The starting design was a nanobody directed at bacterial holo-[acyl-carrier-protein] synthase.

Target sequence: MIVGMGIDIVEVARVEALWRENPEAFTRRAFTDIEITYCTGRERPAQHLAARFAVKEAALKALGTGWAQGLGLRDVEVLRDEAGKPSLRLLGAAKTRADALGVTATHVSLSHTEHYACATVILEVR

Starting nanobody: EVQLLESGGGLVQPGGSLRLSCAASGRTFSLYTTGWFRQAPGKGREFVATIGFLGSNTYYGDSVKGRFTISRDNSKNTAYLQMNSLRAEDTAVYYCAAKDGFRPIGVSAEFYEYWGQGTQVTVSS

The predicted pose of the binder on its target:
Amino acid sequence: MIVGMGIDIVEVARVEALWRENPEAFTRRAFTDIEITYCTGRERPAQHLAARFAVKEAALKALGTGWAQGLGLRDVEVLRDEAGKPSLRLLGAAKTRADALGVTATHVSLSHTEHYACATVILEVR
Amino acid sequence: EVQLLESGGGLVQPGGSLRLSCAASGRTFSLYTTGWFRQAPGKGREFVATIGFLGSNTYYGDSVKGRFTISRDNSKNTAYLQMNSLRAEDTAVYYCAAKDGFRPIGVSAEFYEYWGQGTQVTVSS
Repeated sequence: MIVGMGIDIVEVARVEALWRENPEAFTRRAFTDIEITYCTGRERPAQHLAARFAVKEAALKALGTGWAQGLGLRDVEVLRDEAGKPSLRLLGAAKTRADALGVTATHVSLSHTEHYACATVILEVR
Repeated sequence: EVQLLESGGGLVQPGGSLRLSCAASGRTFSLYTTGWFRQAPGKGREFVATIGFLGSNTYYGDSVKGRFTISRDNSKNTAYLQMNSLRAEDTAVYYCAAKDGFRPIGVSAEFYEYWGQGTQVTVSS
């Protein structure tokens, strides 16, 4: 049973501008060390950062926390499985919310062009 | 720390338009969520609109949806509220507010840390 669904679209140029302006503050406030290491090791880091930002926003929307739950972007961590497919790990308040919803499975898909990144997240009770 | 200064308020006829500006001073405006709230005499502050620091995540109160547009220009440290199809019910003091952009976008005034002094908007024939 699907208990949550979210989508988000992010402009790569806006992420790149924020990163360029505040490289350490932006990345440390929005991303985990695992995510930073992966994204900054790619040829086009801004695209990968934007894609993960979109995943985080989509996940927060899927949790239905709305406007007032005090979640942070670092509470959603984007990982890769052995095949290189994106997956999610929920931490802190995001995990607490997901547990309250009975979530037992998460699904994520992301894509990007030179200019945009988008992501969808589905939360499931099995 | 962020200091916020609203401008663009004034008197307008019903059906008219106004554009409010919120100029931010201090560094790192680009890392804050910015919102607009309004307060009519004898009422509490009402959520009007909010925009995340990347500029793509926007939310509007039900009473202004479709008529008002929030936007931001981080290169100018400024947020804007374009108000179209104004009604008498839109008469209020409009406040710009800001909060940590790395927390989820909130519509409750209690989540906003920084506030401007307000600008008066009066819609009257």

All structures and outcomes here were computed, not measured. Residues are numbered sequentially along each chain, not by an antibody scheme.

The binder's CDR1 and CDR2 lay against target Leu18, with CDR2 also reaching target Arg14, Phe53 and Glu57. CDR3 met the helix carrying target Arg29 and the loop around target Leu71. Each variant was made from the current lead, initially this design, and compared with it.

## Variant 1: position 111

Phenylalanine 111, which rested against target Ala68, was changed to asparagine. Predicted affinity stayed about where it was. Asn111 lay against target Trp67 instead, suggesting that the aromatic ring was dispensable.

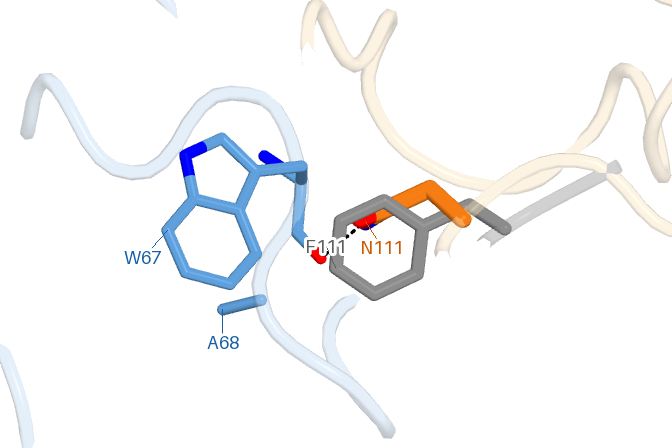
Phenylalanine 111 to asparagine near target Trp67 and Ala68, with the old side chain gray, the new one orange and target residues blue. In every panel, a dashed line is a polar contact in that particular model; the description keeps to bonds found in a majority of the models.

## Variant 2: position 102

Phenylalanine 102, nestled against target Phe26, Arg29 and Ala30, became valine. The variant was flagged as probably looser than the current lead. It could not be placed reliably; valine may be too short to cover this helical patch.

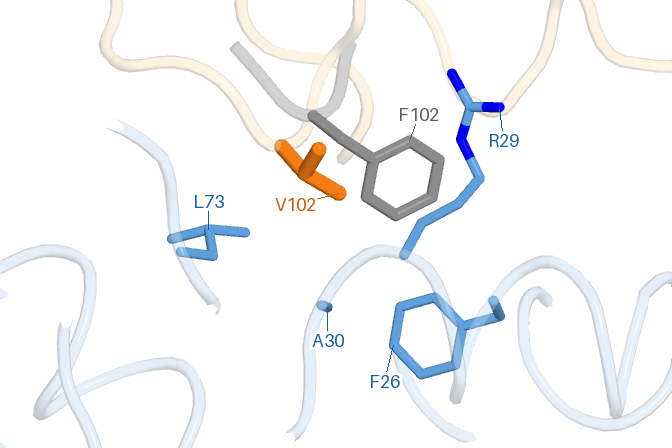
Phenylalanine 102 to valine, with target Phe26, Arg29 and Ala30.

## Variant 3: position 102

The same phenylalanine 102 became tryptophan. This change greatly impaired predicted binding. No dependable pose emerged, but the double ring may have been too bulky.

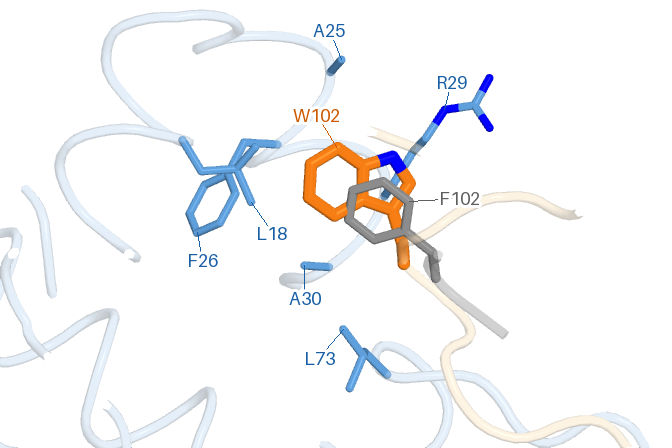
Phenylalanine 102 to tryptophan, with target Phe26, Arg29 and Ala30.

## Variant 4: position 102

For phenylalanine 102 to tyrosine, on the same patch, predicted binding was down. The pose was again uncertain. Tyrosine adds only a hydroxyl, so the site appeared selective for both shape and nonpolar character.

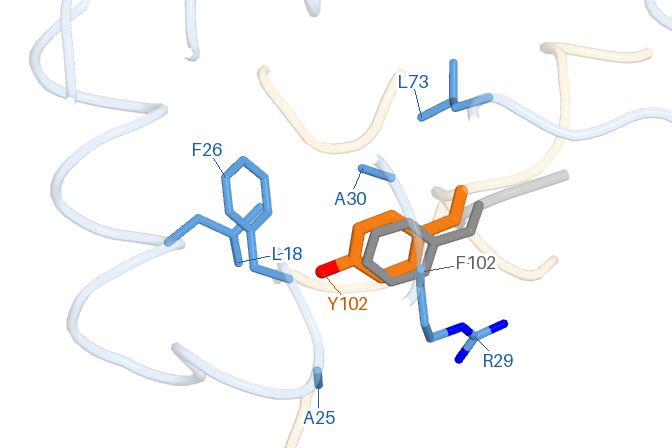
Phenylalanine 102 to tyrosine, with target Phe26, Arg29 and Ala30.

## Variant 5: position 100

Aspartate 100, which formed a salt bridge with target Arg29, became tyrosine. Predicted affinity fell sharply. The placement was unreliable, though losing the charge that paired with arginine was a plausible cause.

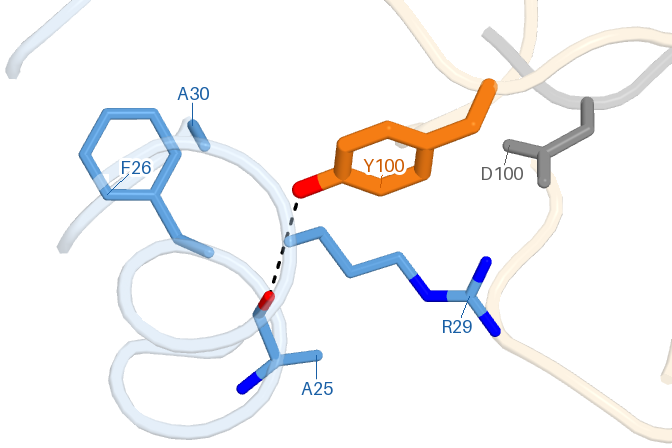
Aspartate 100 to tyrosine, with target Phe26 and Arg29.

## Variant 6: position 55

Glycine 55, which grazed target Arg14, became lysine. This variant was rated as probably far looser and had no trustworthy pose. Lysine may have repelled the arginine, or the loop may have needed glycine's backbone freedom.

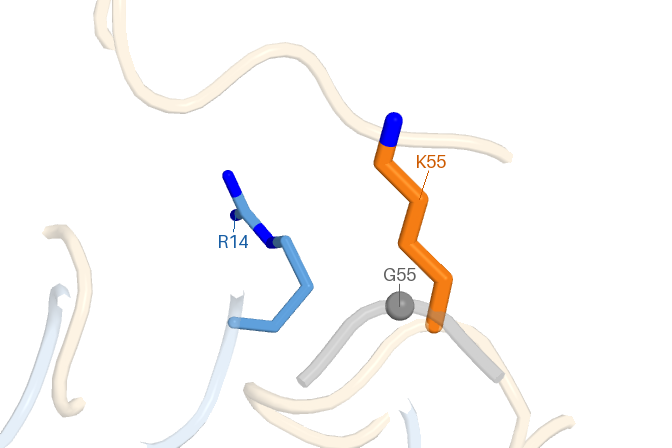
Glycine 55 to lysine, beside target Arg14.

## Variant 7: position 100

Aspartate 100, the partner of target Arg29, became glutamate. The change weakened modelled binding and left the pose in doubt. Since glutamate keeps the charge but adds a carbon, reach probably mattered too.

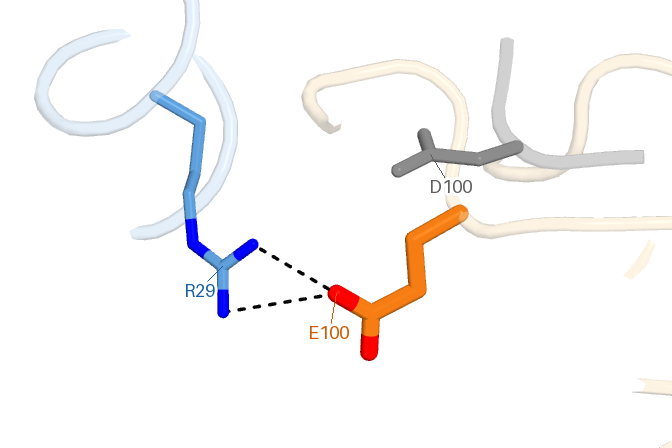
Aspartate 100 to glutamate, beside target Arg29.

## Variant 8: position 100

For aspartate 100 to phenylalanine, again at target Arg29, computed binding was far down. No reliable complex emerged. Like tyrosine, phenylalanine added bulk and removed charge, which may explain why both fared worse than glutamate.

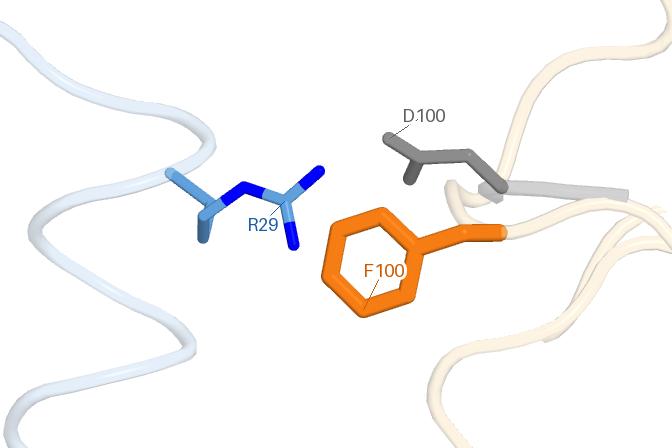
Aspartate 100 to phenylalanine near target Arg29, with the variant laid onto the earlier design's pose.

## Variant 9: positions 31, 100 and 102

Leucine 31 to serine, aspartate 100 to serine and phenylalanine 102 to methionine came together. The old residues had touched target Leu18, Arg29 and the Phe26 patch, respectively. Predicted affinity dropped steeply. With an uncertain pose and three contacts disturbed, no single change could be blamed.

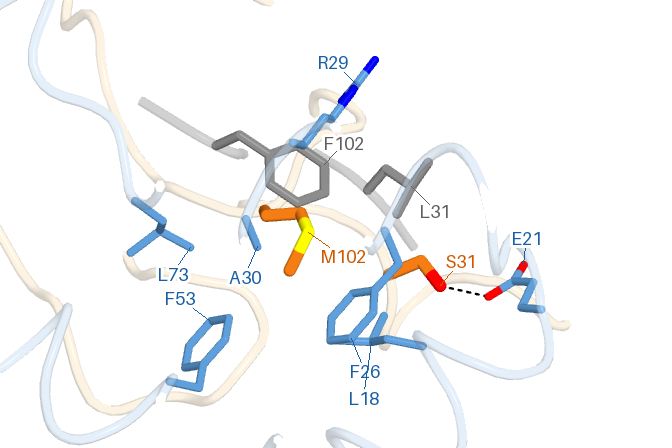
Phenylalanine 102 to methionine and leucine 31 to serine, with target Leu18, Phe26 and Arg29.

## Variant 10: positions 54, 57 and 107

This variant combined leucine 54 to valine, asparagine 57 to aspartate and valine 107 to phenylalanine. Leu54 had touched target Arg14 and Phe53, Asn57 had hydrogen-bonded to target Glu57, and Val107 had no steady partner. Predicted binding was probably indistinguishable from the current lead's.

Val54 kept the old contacts, including a backbone hydrogen bond to target Arg14, and added target Leu18. Phe107 brushed target Thr65. Asp57 formed a salt bridge with target Lys61 but sat near the acidic target Asp8 and Glu57, so attraction and repulsion may have cancelled.

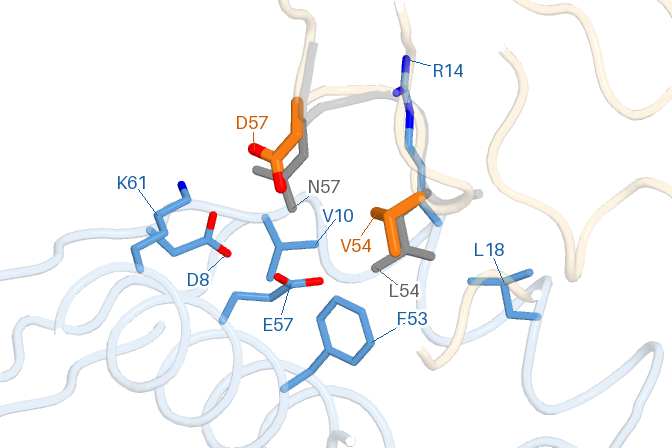
Leucine 54 to valine and asparagine 57 to aspartate, with target Asp8, Arg14, Glu57 and Lys61.

## Variant 11: positions 100, 102 and 111

Aspartate 100 to leucine, phenylalanine 102 to tryptophan and phenylalanine 111 to tryptophan altered the contacts with target Arg29, the Phe26 patch and Ala68. Together they severely impaired predicted binding, leaving no credible pose. Trp102 had been very costly alone, so little could be inferred about the others.

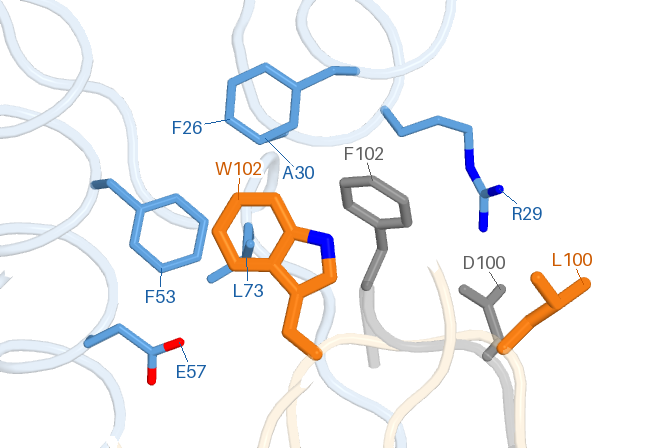
Phenylalanine 102 to tryptophan and aspartate 100 to leucine near target Phe26 and Arg29, laid onto the earlier design's pose.

## Variant 12: position 111

For phenylalanine 111 to tyrosine, beside target Ala68, predicted binding was essentially flat. Tyr111 only skimmed target Gly66 and Trp67, and binder Asn57 lost its hydrogen bond to target Glu57. Position 111 again appeared tolerant.

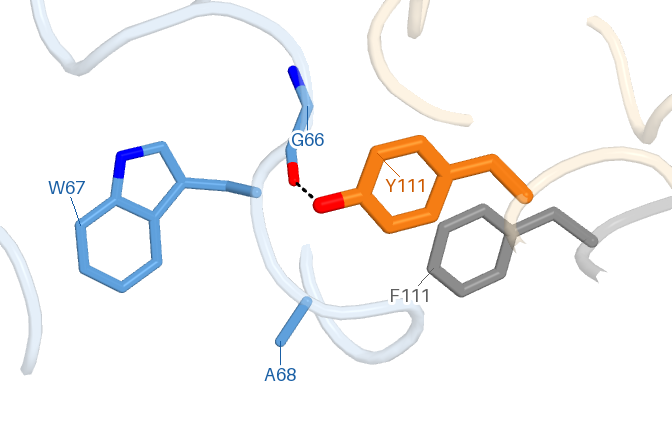
Phenylalanine 111 to tyrosine, with target Gly66, Trp67 and Ala68.

## Variant 13: position 56

Serine 56, in slight contact with target Ile9, became asparagine. Predicted affinity rose, and this variant became the current lead.

Asn56 hydrogen-bonded to target Asp8 and the backbone of target Ile9, while binder Asn57 switched from target Glu57 to Asp8. The longer amide probably reached groups on this strand that serine could not. Elsewhere, binder Arg103 now lay near the like-charged target Arg29.

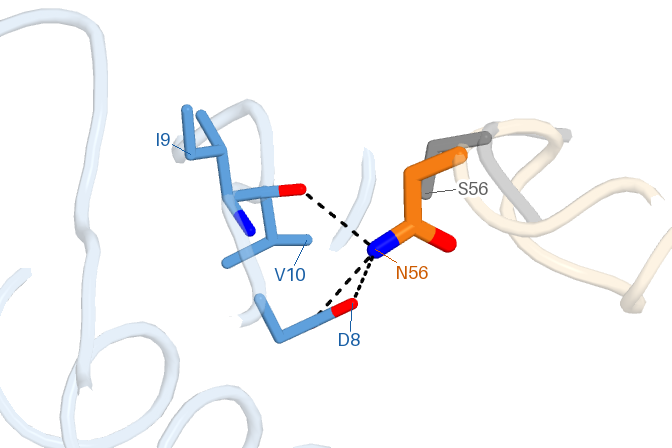
Serine 56 to asparagine, with target Asp8, Ile9 and Val10.

## Variant 14: position 107

Valine 107, lacking a steady target contact, was changed to phenylalanine on its own. The variant was predicted to bind about as tightly as the current lead and was not kept. The ring rested on target Thr65, apparently adding little.

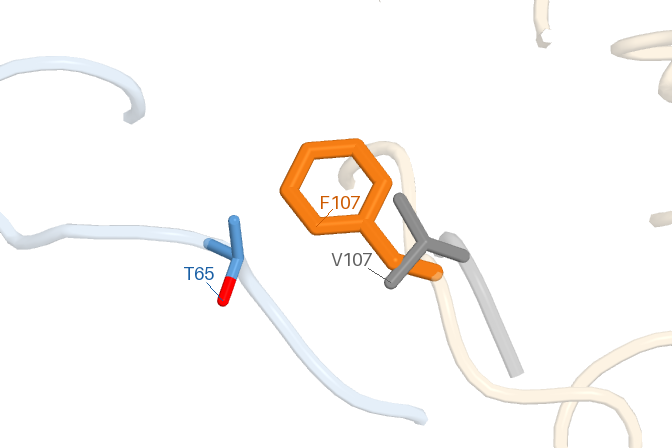
Valine 107 to phenylalanine, beside target Thr65.

## Variant 15: position 31

Leucine 31, now lying against target Asn22, became threonine. The change impaired modelled binding. Thr31 made only glancing contact with target Leu18, suggesting that a shorter, more polar side chain covered too little surface. Binder Arg103 also no longer sat near target Arg29.

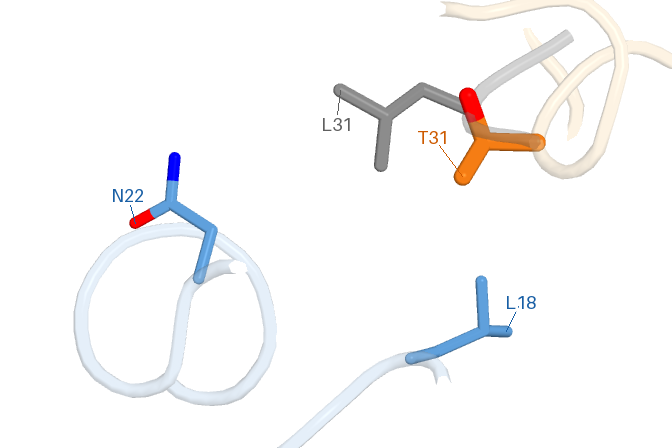
Leucine 31 to threonine, with target Leu18 and Asn22.

## Variant 16: position 53

The binder's phenylalanine 53, which pressed against target Leu18 and the target's own Phe53, became methionine. Predicted binding was up, making this the current lead. Met53 touched the same residues, so the contacts did not explain the gain; a flexible hydrophobic chain may simply have fitted better.

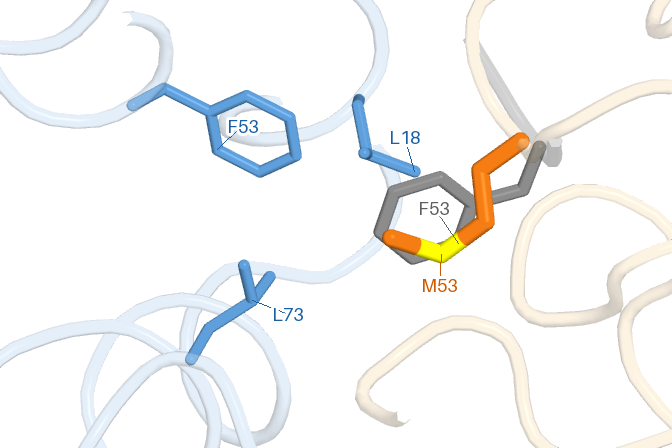
Binder phenylalanine 53 to methionine, with target Leu18, Phe53 and Leu73.

## Variant 17: position 107

Valine 107, still without a regular partner, was again changed to phenylalanine. Predicted affinity held about level, and the current lead stood. This time the ring found no consistent contact either.

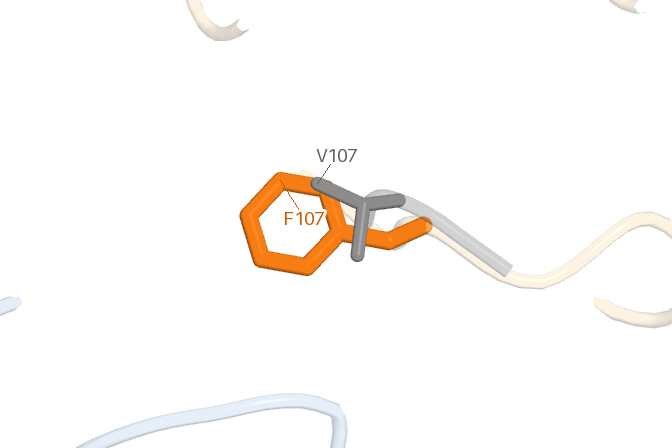
Valine 107 to phenylalanine, with no target residue close enough to draw.

## Variant 18: positions 103, 104 and 107

Arginine 103 to lysine, proline 104 to alanine and valine 107 to phenylalanine were combined. Arg103 had hydrogen-bonded to the backbone of target Gly70 and Leu71 while sitting near target Arg29. Pro104 had rested on target Leu60 and Leu71, and Val107 had no steady contact. The variant was flagged as probably tighter and became the current lead.

Lys103 only brushed target Gly70 to Gly72 and was not close to target Arg29. Ala104 stayed against target Leu71 and formed a backbone-to-backbone hydrogen bond with it, plausibly because alanine has the amide hydrogen that proline lacks. Phe107 lay on target Thr65 and Gly66. Since Phe107 alone had made little difference, the other changes probably contributed, but neither was isolated.

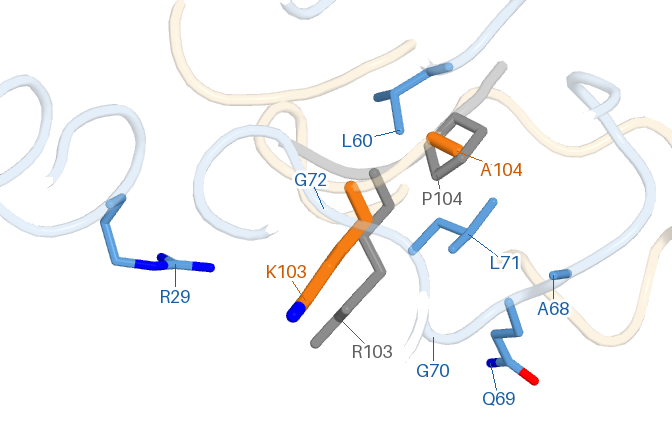
Proline 104 to alanine and arginine 103 to lysine, with target Arg29, Leu60, Gly70 and Leu71.

## The resulting design

Variant 18 was the best overall, carrying Met53, Asn56, Lys103, Ala104 and Phe107. It was predicted to bind far better than the starting design, with a confidently modelled interface.

Final sequence: EVQLLESGGGLVQPGGSLRLSCAASGRTFSLYTTGWFRQAPGKGREFVATIGMLGNNTYYGDSVKGRFTISRDNSKNTAYLQMNSLRAEDTAVYYCAAKDGFKAIGFSAEFYEYWGQGTQVTVSS

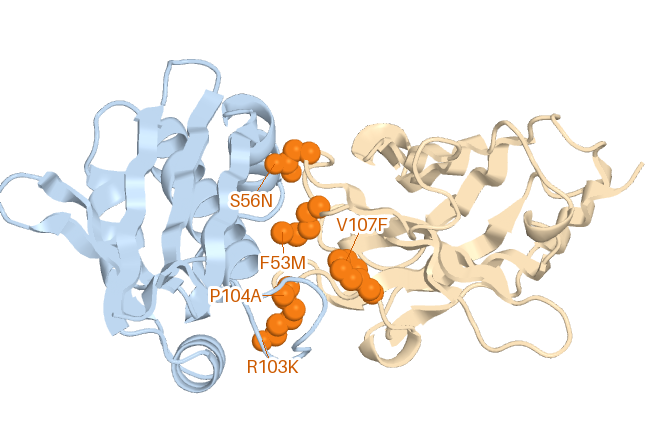
The whole final complex, with the target pale blue, the binder pale orange and side chains that differ from the start as orange spheres.

## What the predictions favored

In CDR3, the predictions favored a short acid, Asp100, against target Arg29, and Phe102 on target Phe26, Arg29 and Ala30. Every variant altering either fared worse. The best design also paired the backbones of binder Phe102, Ala104 and Ile105 with target Leu73, Leu71 and Gly66, respectively.

In CDR1 and CDR2, they favored hydrophobic side chains around target Leu18: leucine at binder position 31, methionine at 53, and leucine or perhaps valine at 54. Neutral amides at binder positions 56 and 57 suited target Asp8, the Ile9 backbone and Lys61.

The predictions argued against removing or lengthening the acid at binder position 100, resizing or hydroxylating the ring at 102, replacing Gly55 with lysine, and shortening Leu31 to threonine. Single changes at binder positions 107 and 111 made little difference.